# Side-chain changes in a nanobody designed against a ChsH2 OB-fold protein

The target is a ChsH2 C-terminal OB-fold domain-containing protein from Geobacteraceae.

Target sequence: MSVSSGGGREMERRGTIYTYSVVHSGIGAFQEITPYVLAVVEENMKKRMARVVGYSDKTAITIGMEVTFLTDDERGNPVYTFG

Starting nanobody, numbered sequentially along the chain: QVQLQESGGGLVQAGGSLRLSCAGSGRTSDIVWYAWFRQAPGKEREFVSSIYWDTGGTVYRDSVKGRFTIARDNAANAVYLQMNSLKPEDTAVYYCAASIRGSPTRYWGQGTQVTVSS

Structure prediction before any mutation:
Amino acid sequence: MSVSSGGGREMERRGTIYTYSVVHSGIGAFQEITPYVLAVVEENMKKRMARVVGYSDKTAITIGMEVTFLTDDERGNPVYTFG
Amino acid sequence: QVQLQESGGGLVQAGGSLRLSCAGSGRTSDIVWYAWFRQAPGKEREFVSSIYWDTGGTVYRDSVKGRFTIARDNAANAVYLQMNSLKPEDTAVYYCAASIRGSPTRYWGQGTQVTVSS
Repeated sequence: MSVSSGGGREMERRGTIYTYSVVHSGIGAFQEITPYVLAVVEENMKKRMARVVGYSDKTAITIGMEVTFLTDDERGNPVYTFG
Repeated sequence: QVQLQESGGGLVQAGGSLRLSCAGSGRTSDIVWYAWFRQAPGKEREFVSSIYWDTGGTVYRDSVKGRFTIARDNAANAVYLQMNSLKPEDTAVYYCAASIRGSPTRYWGQGTQVTVSS
């Protein structure tokens, strides 16, 4: 569990995409929901189902590419980001 | 080397609004995303919202959707968090964070206190 108390720098946690699907939900005007990627992400030899945010039509996704840990969601599932 | 400076925190009654700002300086041309996190006393820091610099794409924590809005100002290299319908559980120190292309580190601001009274 990483704790940072204001200002400074923190090493990013990284994982790699093992497999993925792109979700293009057309749920109307809820722009904050889509698009996103559901992936199995491997970090420290453990594979977990995760949402990968920051996807756009310019994002080139490849198996084995690196993604950055962003947060755990409210259920404790990891969320990663491109970049 | 990026420096982040938050502002706009304060004391507000429940149901009220605040707007937080985060100004980035230094090598900001390589920023990939900005995000807001918050930390209440005795709790883990939690994600609030993020925005991707190139696309403007946004992500929100479920508990703030519909109440908070993140926005960017490309010319000022700044991000804002408009917080409406504030609740006492939104009380926390709010931190701005950023990631830079090619950097192994996440950059953090010093934090700004938001206190919501009932």

All structures and binding effects described here are computed, and none has been measured.

## Variant 1

Thr58Tyr, Pro104Arg and Arg106Pro together are expected to hurt badly, and no reliable complex emerges. In the starting design, the first reference, CDR3 residues Pro104 and Arg106 form backbone hydrogen bonds with target Glu12 and Glu10, respectively. Arg106 also makes a salt bridge to Glu12, while Thr58 has no steady contact. Proline lacks both a positive charge and a backbone NH, making it a likely liability at 106.

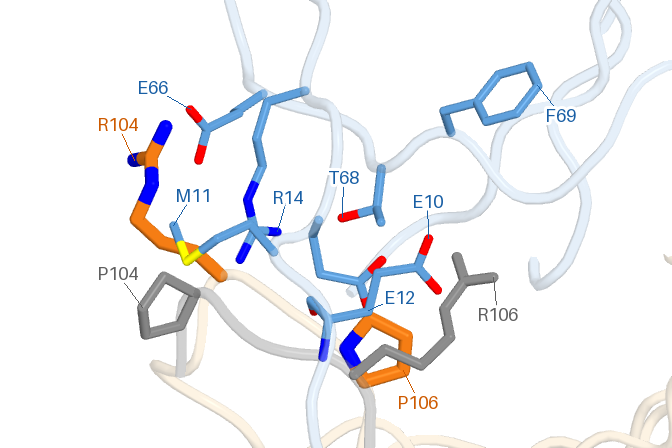
Arg106Pro and Pro104Arg are overlaid on the reference pose near target Glu10, Glu12 and Glu66, with old side chains gray, new ones orange and target residues blue. Only one of the repeated predictions is pictured each time, with dashes for its possible hydrogen bonds; the text counts only contacts that most of the models share.

## Variant 2

Gly57Val with Pro104Arg gives a better predicted binder. Arg104 keeps the backbone bond to target Glu12, trades packing on Met11 for packing on Arg14, and gains a salt bridge to Glu66, which may outweigh repulsion from Arg14. In CDR2, Val57 brushes target Gly54 to Ser56, where glycine made no steady contact. Either change may contribute, and both enter the new reference.

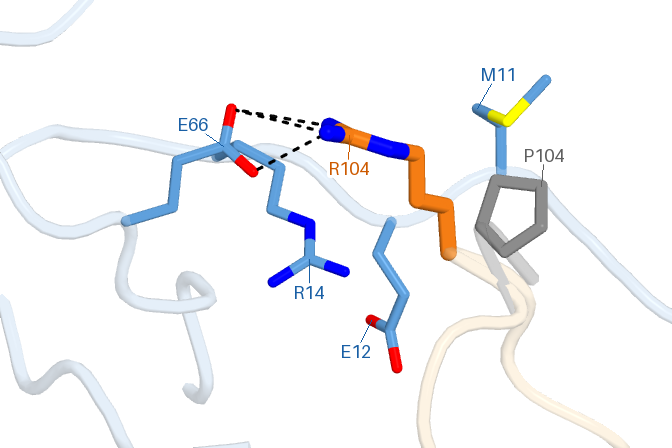
Pro104Arg is shown with target Met11, Glu12, Arg14 and Glu66.

## Variant 3

Trp33Asn and Tyr52Asn are predicted to be very harmful. In CDR1, Trp33 rests on target Leu70; in CDR2, Tyr52 lies against target Val53 and Gly54 and hydrogen-bonds to Thr81 and the Val53 backbone. Neither asparagine holds a contact, suggesting that small polar groups cover this largely nonpolar surface poorly. The reference stands.

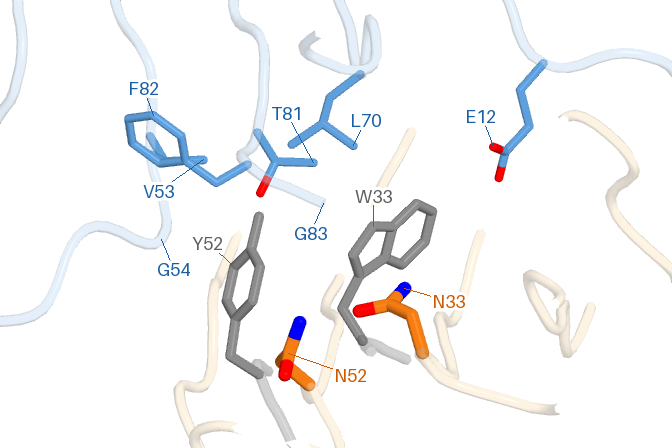
Tyr52Asn and Trp33Asn appear beside target Val53, Gly54, Leu70 and Thr81.

## Variant 4

With Val32Lys, Tyr52Ile and Thr105Val, the nanobody is a far poorer predicted binder and has no dependable placement. In the reference, Val32 grazes target Phe82 and Gly83, and Thr105 leans on target Arg9. Isoleucine cannot reproduce the hydrogen bonds of the Tyr52 hydroxyl, but the responsible change cannot be identified.

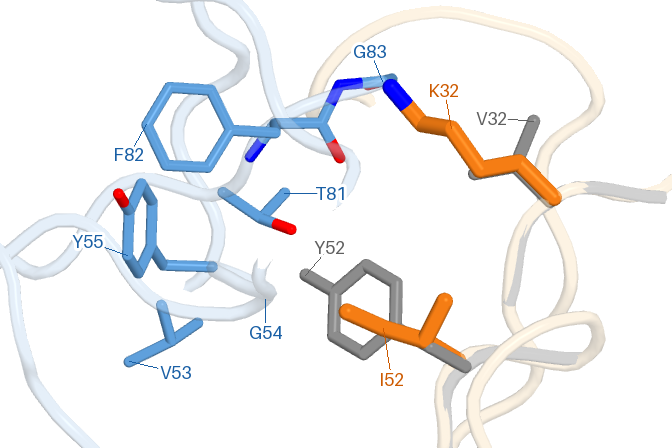
Tyr52Ile and Val32Lys are superposed on the reference pose near target Val53, Gly54 and Gly83.

## Variant 5

Combining Trp33Phe, Asp54Arg and Thr105Val is expected to hurt greatly, leaving the binding arrangement uncertain. Phenylalanine offers a smaller ring for target Leu70, and arginine reverses the charge of a CDR2 residue with no steady target contact. The known contacts do not explain so large a loss.

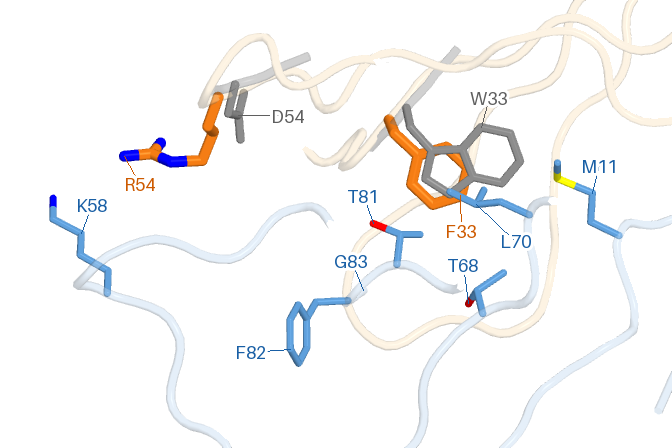
Trp33Phe and Asp54Arg are shown with target Lys58, Leu70 and Thr81.

## Variant 6

Trp53Ala, Gly56Asp and Thr105Val are predicted to be harmless, with no clear gain, so the reference is retained. Binder positions 53 and 56 stay clear of the target before and after. Valine, similar in shape to threonine, still packs against target Arg9. Thr105Val alone therefore seems unlikely to account for variants 4 and 5.

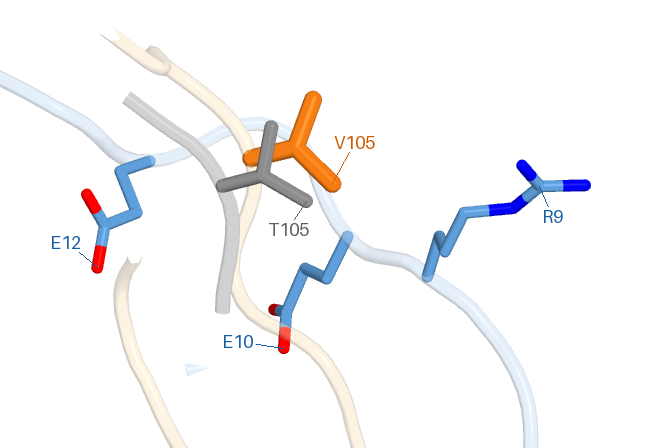
Thr105Val is drawn with target Arg9, Glu10 and Glu12.

## Variant 7

Val59Ser plus Arg106Asp makes a much poorer predicted binder, without a trustworthy pose. Serine shrinks the nonpolar CDR2 side chain that meets target Val53. Aspartate replaces a salt-bridging arginine with a negative charge near target Glu10 and Glu12, where repulsion is plausible.

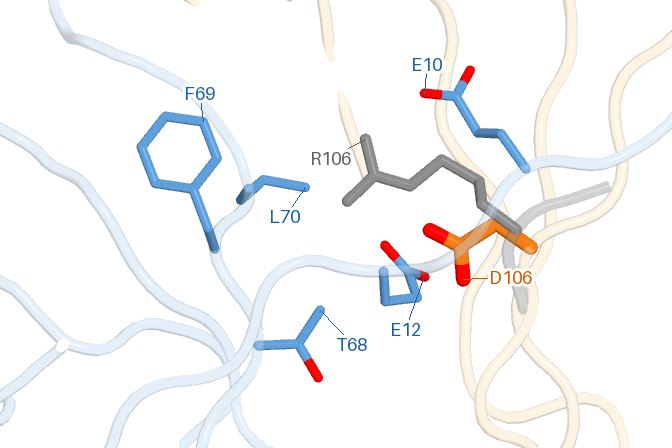
Arg106Asp is laid over the reference pose near target Glu10, Glu12 and Phe69.

## Variant 8

Tyr52Trp, Arg104Gly and Arg106Tyr are jointly predicted to be very harmful, and the complex cannot be modelled with confidence. Neither glycine nor tyrosine can sustain the arginines' salt bridges to target Glu66 and Glu12. Glycine may also loosen CDR3, while tryptophan adds bulk beside target Val53.

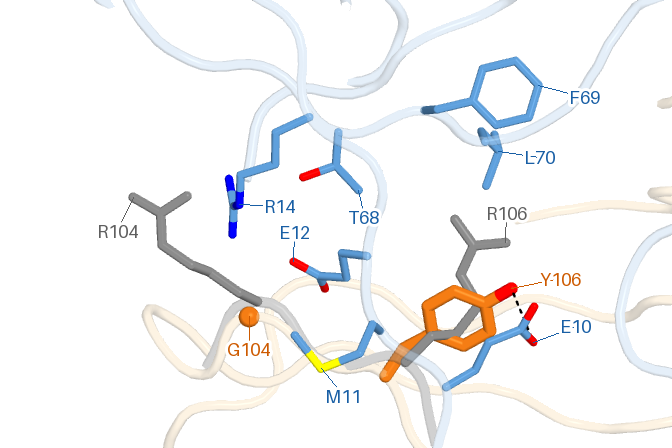
Arg106Tyr and Arg104Gly appear with target Glu10, Glu12 and Arg14.

## Variant 9

The pair Thr105Ile and Arg106Asn is expected to hurt severely, with no convincing pose. Isoleucine is only a little larger than the valine tolerated beside target Arg9, so suspicion falls on Asn106. It is uncharged and probably too short to bridge target Glu12 and the Phe69 backbone as arginine does.

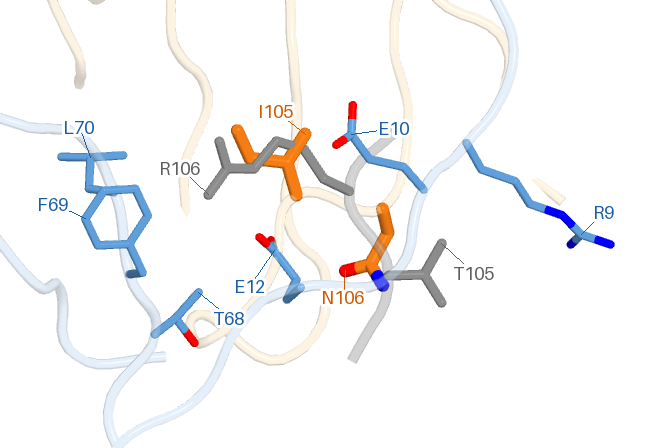
Arg106Asn and Thr105Ile are placed on the reference pose beside target Arg9, Glu12 and Phe69.

## Variant 10

Ile31Val and Trp33Ala, both in CDR1, yield a far poorer predicted binder whose position is unresolved. The first is a conservative change at a residue without steady target contact. The second removes the ring covering target Leu70 and is the likelier cause.

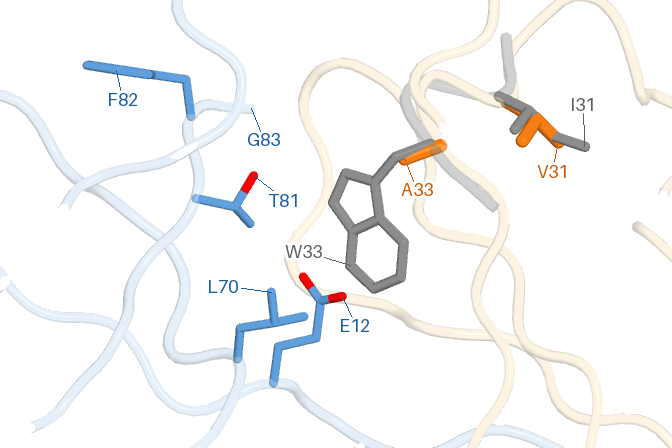
Trp33Ala and Ile31Val are shown near target Leu70, Thr81 and Gly83.

## Variant 11

Val32Lys, Trp33Phe and Tyr52Ile together are expected to help, and this variant becomes the reference. Lys32 reaches further than valine, packing against target Thr68 and Gly83 and hydrogen-bonding to both. Phe33 covers target Thr81 as well as Leu70, which binder Ser50 now also touches. Ile52 gives up tyrosine's hydrogen bonds but stays against target Val53 and Gly54.

Each of these changes also occurs in variant 4 or 5, so their value appears to depend on their companions. One possibility is that the smaller ring at 33 lets its neighbors settle.

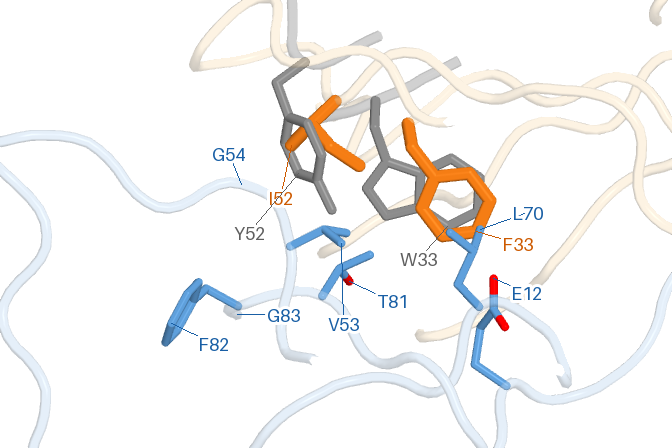
Tyr52Ile and Trp33Phe are drawn with target Val53, Gly54, Leu70 and Thr81.

## Variant 12

Phe33Ala, Arg104Tyr and Thr105Glu are predicted to be strongly harmful. Ala33 loses target Leu70 and Thr81, and binder Lys32, Ser50 and Ile52 shed packing too, suggesting that the ring supports its surroundings. Tyr104 lies against target Met11 and Arg14 but forfeits the Glu66 salt bridge. A new bridge from Glu105 to target Arg9 apparently cannot compensate.

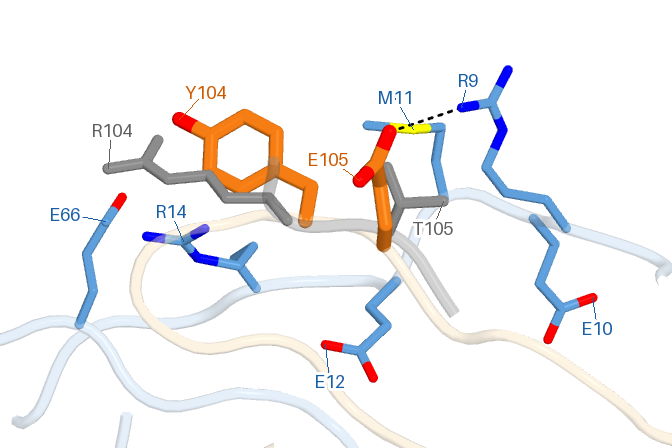
Arg104Tyr and Thr105Glu appear beside target Arg9, Met11, Arg14 and Glu66.

## Variant 13

Phe33Leu with Tyr107Met is a much poorer predicted binder. Leu33 retains target Thr81 but loses Leu70, and binder Ile52 slips off target Val53. In CDR3, Met107 packs on target Arg9 as tyrosine does. The contacts point toward position 33, where hydrophobicity without a broad ring may be insufficient.

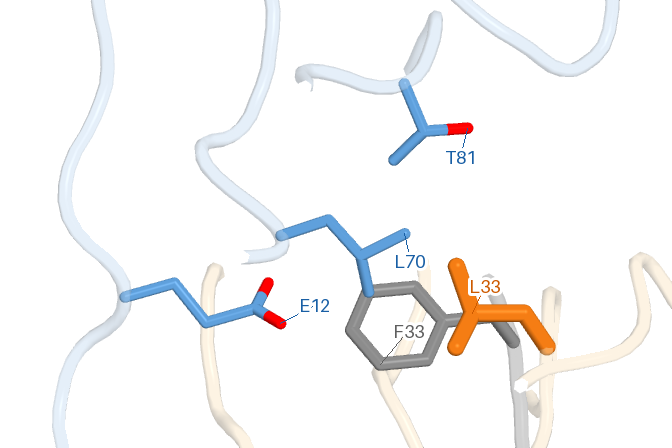
Phe33Leu is shown with target Glu12, Leu70 and Thr81.

## Variant 14

Introducing Lys32Leu, Arg104Tyr and Arg106Tyr is expected to hurt considerably, and no credible complex results. Leucine cannot make lysine's hydrogen bonds to target Thr68 and Gly83, nor can the tyrosines form salt bridges to target Glu66 and Glu12. Removing all three positive charges probably suits this acidic region poorly.

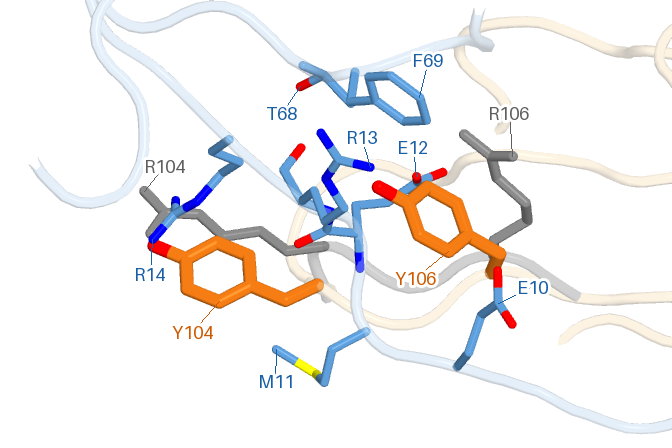
Arg106Tyr and Arg104Tyr are overlaid on the reference pose near target Glu10, Glu12 and Arg14.

## Variant 15

Ser103Gly and Arg106Lys are predicted to be harmful, though less so than the other losses so far. Gly103 skims target Glu12 and Arg14, where serine has no steady contact. Lys106 stays positive, but its salt bridge shifts from target Glu12 to Glu10, and the hydrogen bonds to the Phe69 and Leu70 backbone disappear. Arginine's branched guanidinium group thus seems to supply more than charge, although glycine's flexibility could also matter.

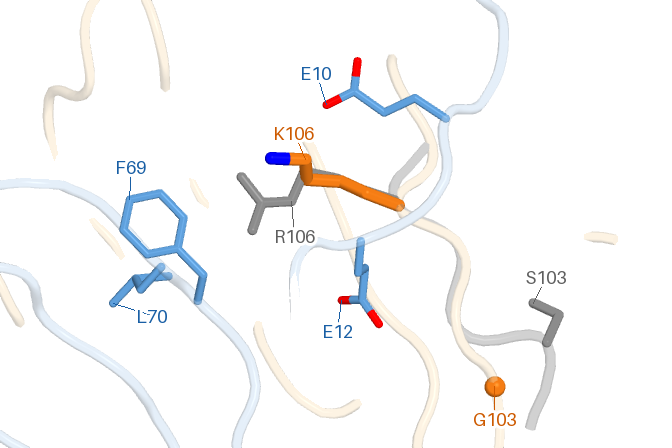
Arg106Lys and Ser103Gly are drawn near target Glu10, Glu12, Phe69 and Leu70.

## Variant 16

Lys32Gln and Ser99Tyr produce a far poorer predicted binder. Gln32 still touches target Gly83 but loses the hydrogen bonds to it and to Thr68. In CDR3, Tyr99 replaces serine's hydrogen bond to target Glu12 with packing on Glu12 and Thr68. Added bulk appears a poor exchange for these polar contacts, and binder Ser50 and Ile52 also lose packing.

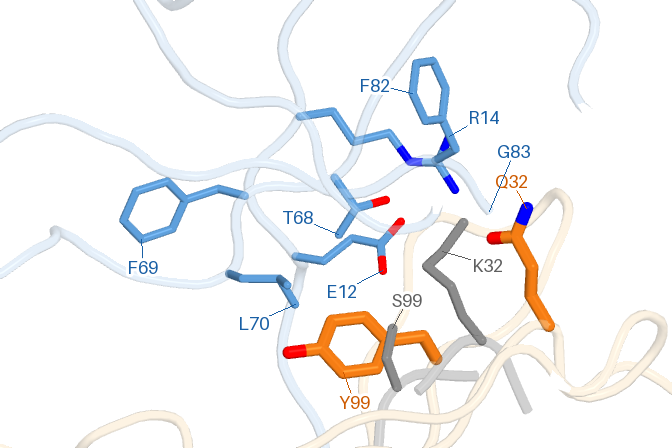
Lys32Gln and Ser99Tyr appear with target Glu12, Thr68 and Gly83.

## Variant 17

Arg104Lys with Arg106Trp is expected to hurt substantially. Lys104 preserves arginine's contacts, including the salt bridge to target Glu66, which makes Trp106 the likelier cause. It packs on target Glu10, Glu12 and Leu70 but gives up the Glu12 salt bridge and the bonds to the Phe69 and Leu70 backbone. Binder Lys32 and Phe33 also lose target Thr68 and Leu70, respectively, perhaps through crowding.

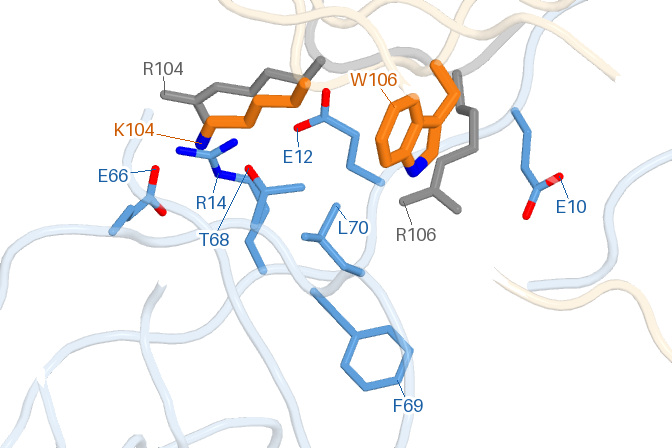
Arg106Trp and Arg104Lys are shown with target Glu12, Glu66, Phe69 and Leu70.

## Variant 18

Together, Phe33Leu, Arg104Ile and Arg106Tyr are predicted to be very harmful, and the pose is unreliable. They remove the ring over target Leu70 and the charges paired with target Glu66 and Glu12. Any of these losses could contribute.

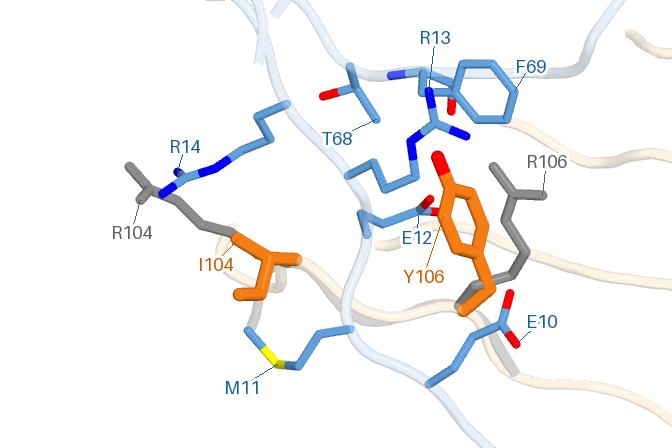
Arg106Tyr and Arg104Ile are superposed on the reference pose beside target Glu10, Glu12 and Arg14.

## Variant 19

Phe33Glu, Val59Glu and Arg106Leu give a much poorer predicted binder with no well-defined placement. The glutamates replace residues that pack on target Leu70 and Val53, where burying a charge would be costly. Leucine offers no polar partner for target Glu12. The reference is unchanged.

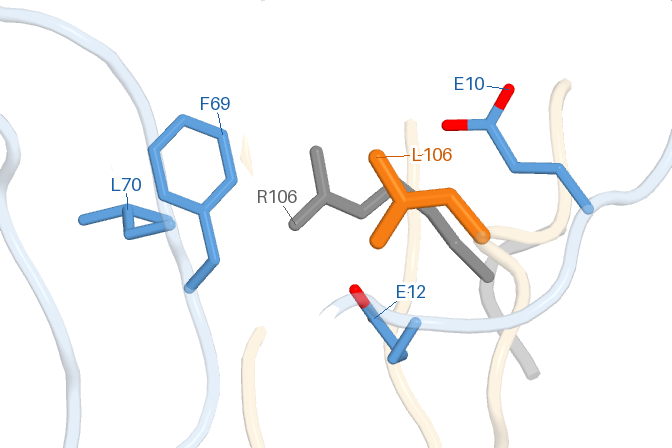
Arg106Leu is laid onto the reference pose near target Glu10, Glu12, Phe69 and Leu70.

## The final design and what the target favors

Variant 11 is the best design, carrying Val32Lys, Trp33Phe, Tyr52Ile, Gly57Val and Pro104Arg. It is a far better predicted binder than the start, with a confidently modelled interface.

Final sequence: QVQLQESGGGLVQAGGSLRLSCAGSGRTSDIKFYAWFRQAPGKEREFVSSIIWDTGVTVYRDSVKGRFTIARDNAANAVYLQMNSLKPEDTAVYYCAASIRGSRTRYWGQGTQVTVSS

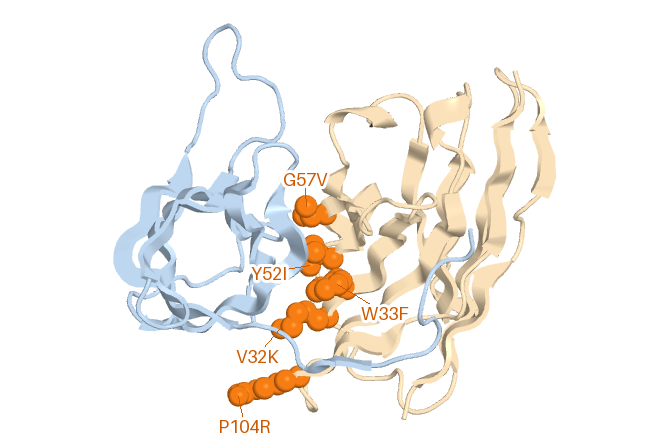
The whole final complex shows the target in pale blue, the binder in pale orange and the side chains that differ from the start as orange spheres.

The predictions favor a binder that pairs its backbone with target Gly7, Gly8, Glu10 and Glu12, through CDR3 and framework residues Trp108 and Gly109. They favor arginine at 106, linking target Glu12 to the Phe69 and Leu70 backbone; every variant replacing it fares worse, although none changes it alone. Position 104 appears to suit a long positive side chain reaching target Glu66, and position 32 a lysine bonding to target Thr68 and Gly83.

The nonpolar surface favors an aromatic ring at 33 over target Leu70 and Thr81, with hydrophobic residues at 52, 57 and 59 against target Val53 and Gly54. Binder positions 53 and 56 seem tolerant, and 105 accepts valine. The predictions argue against nonaromatic residues at 33, small polar or acidic groups facing the nonpolar surface, and trading salt bridges and hydrogen bonds near target Glu12 for bulk.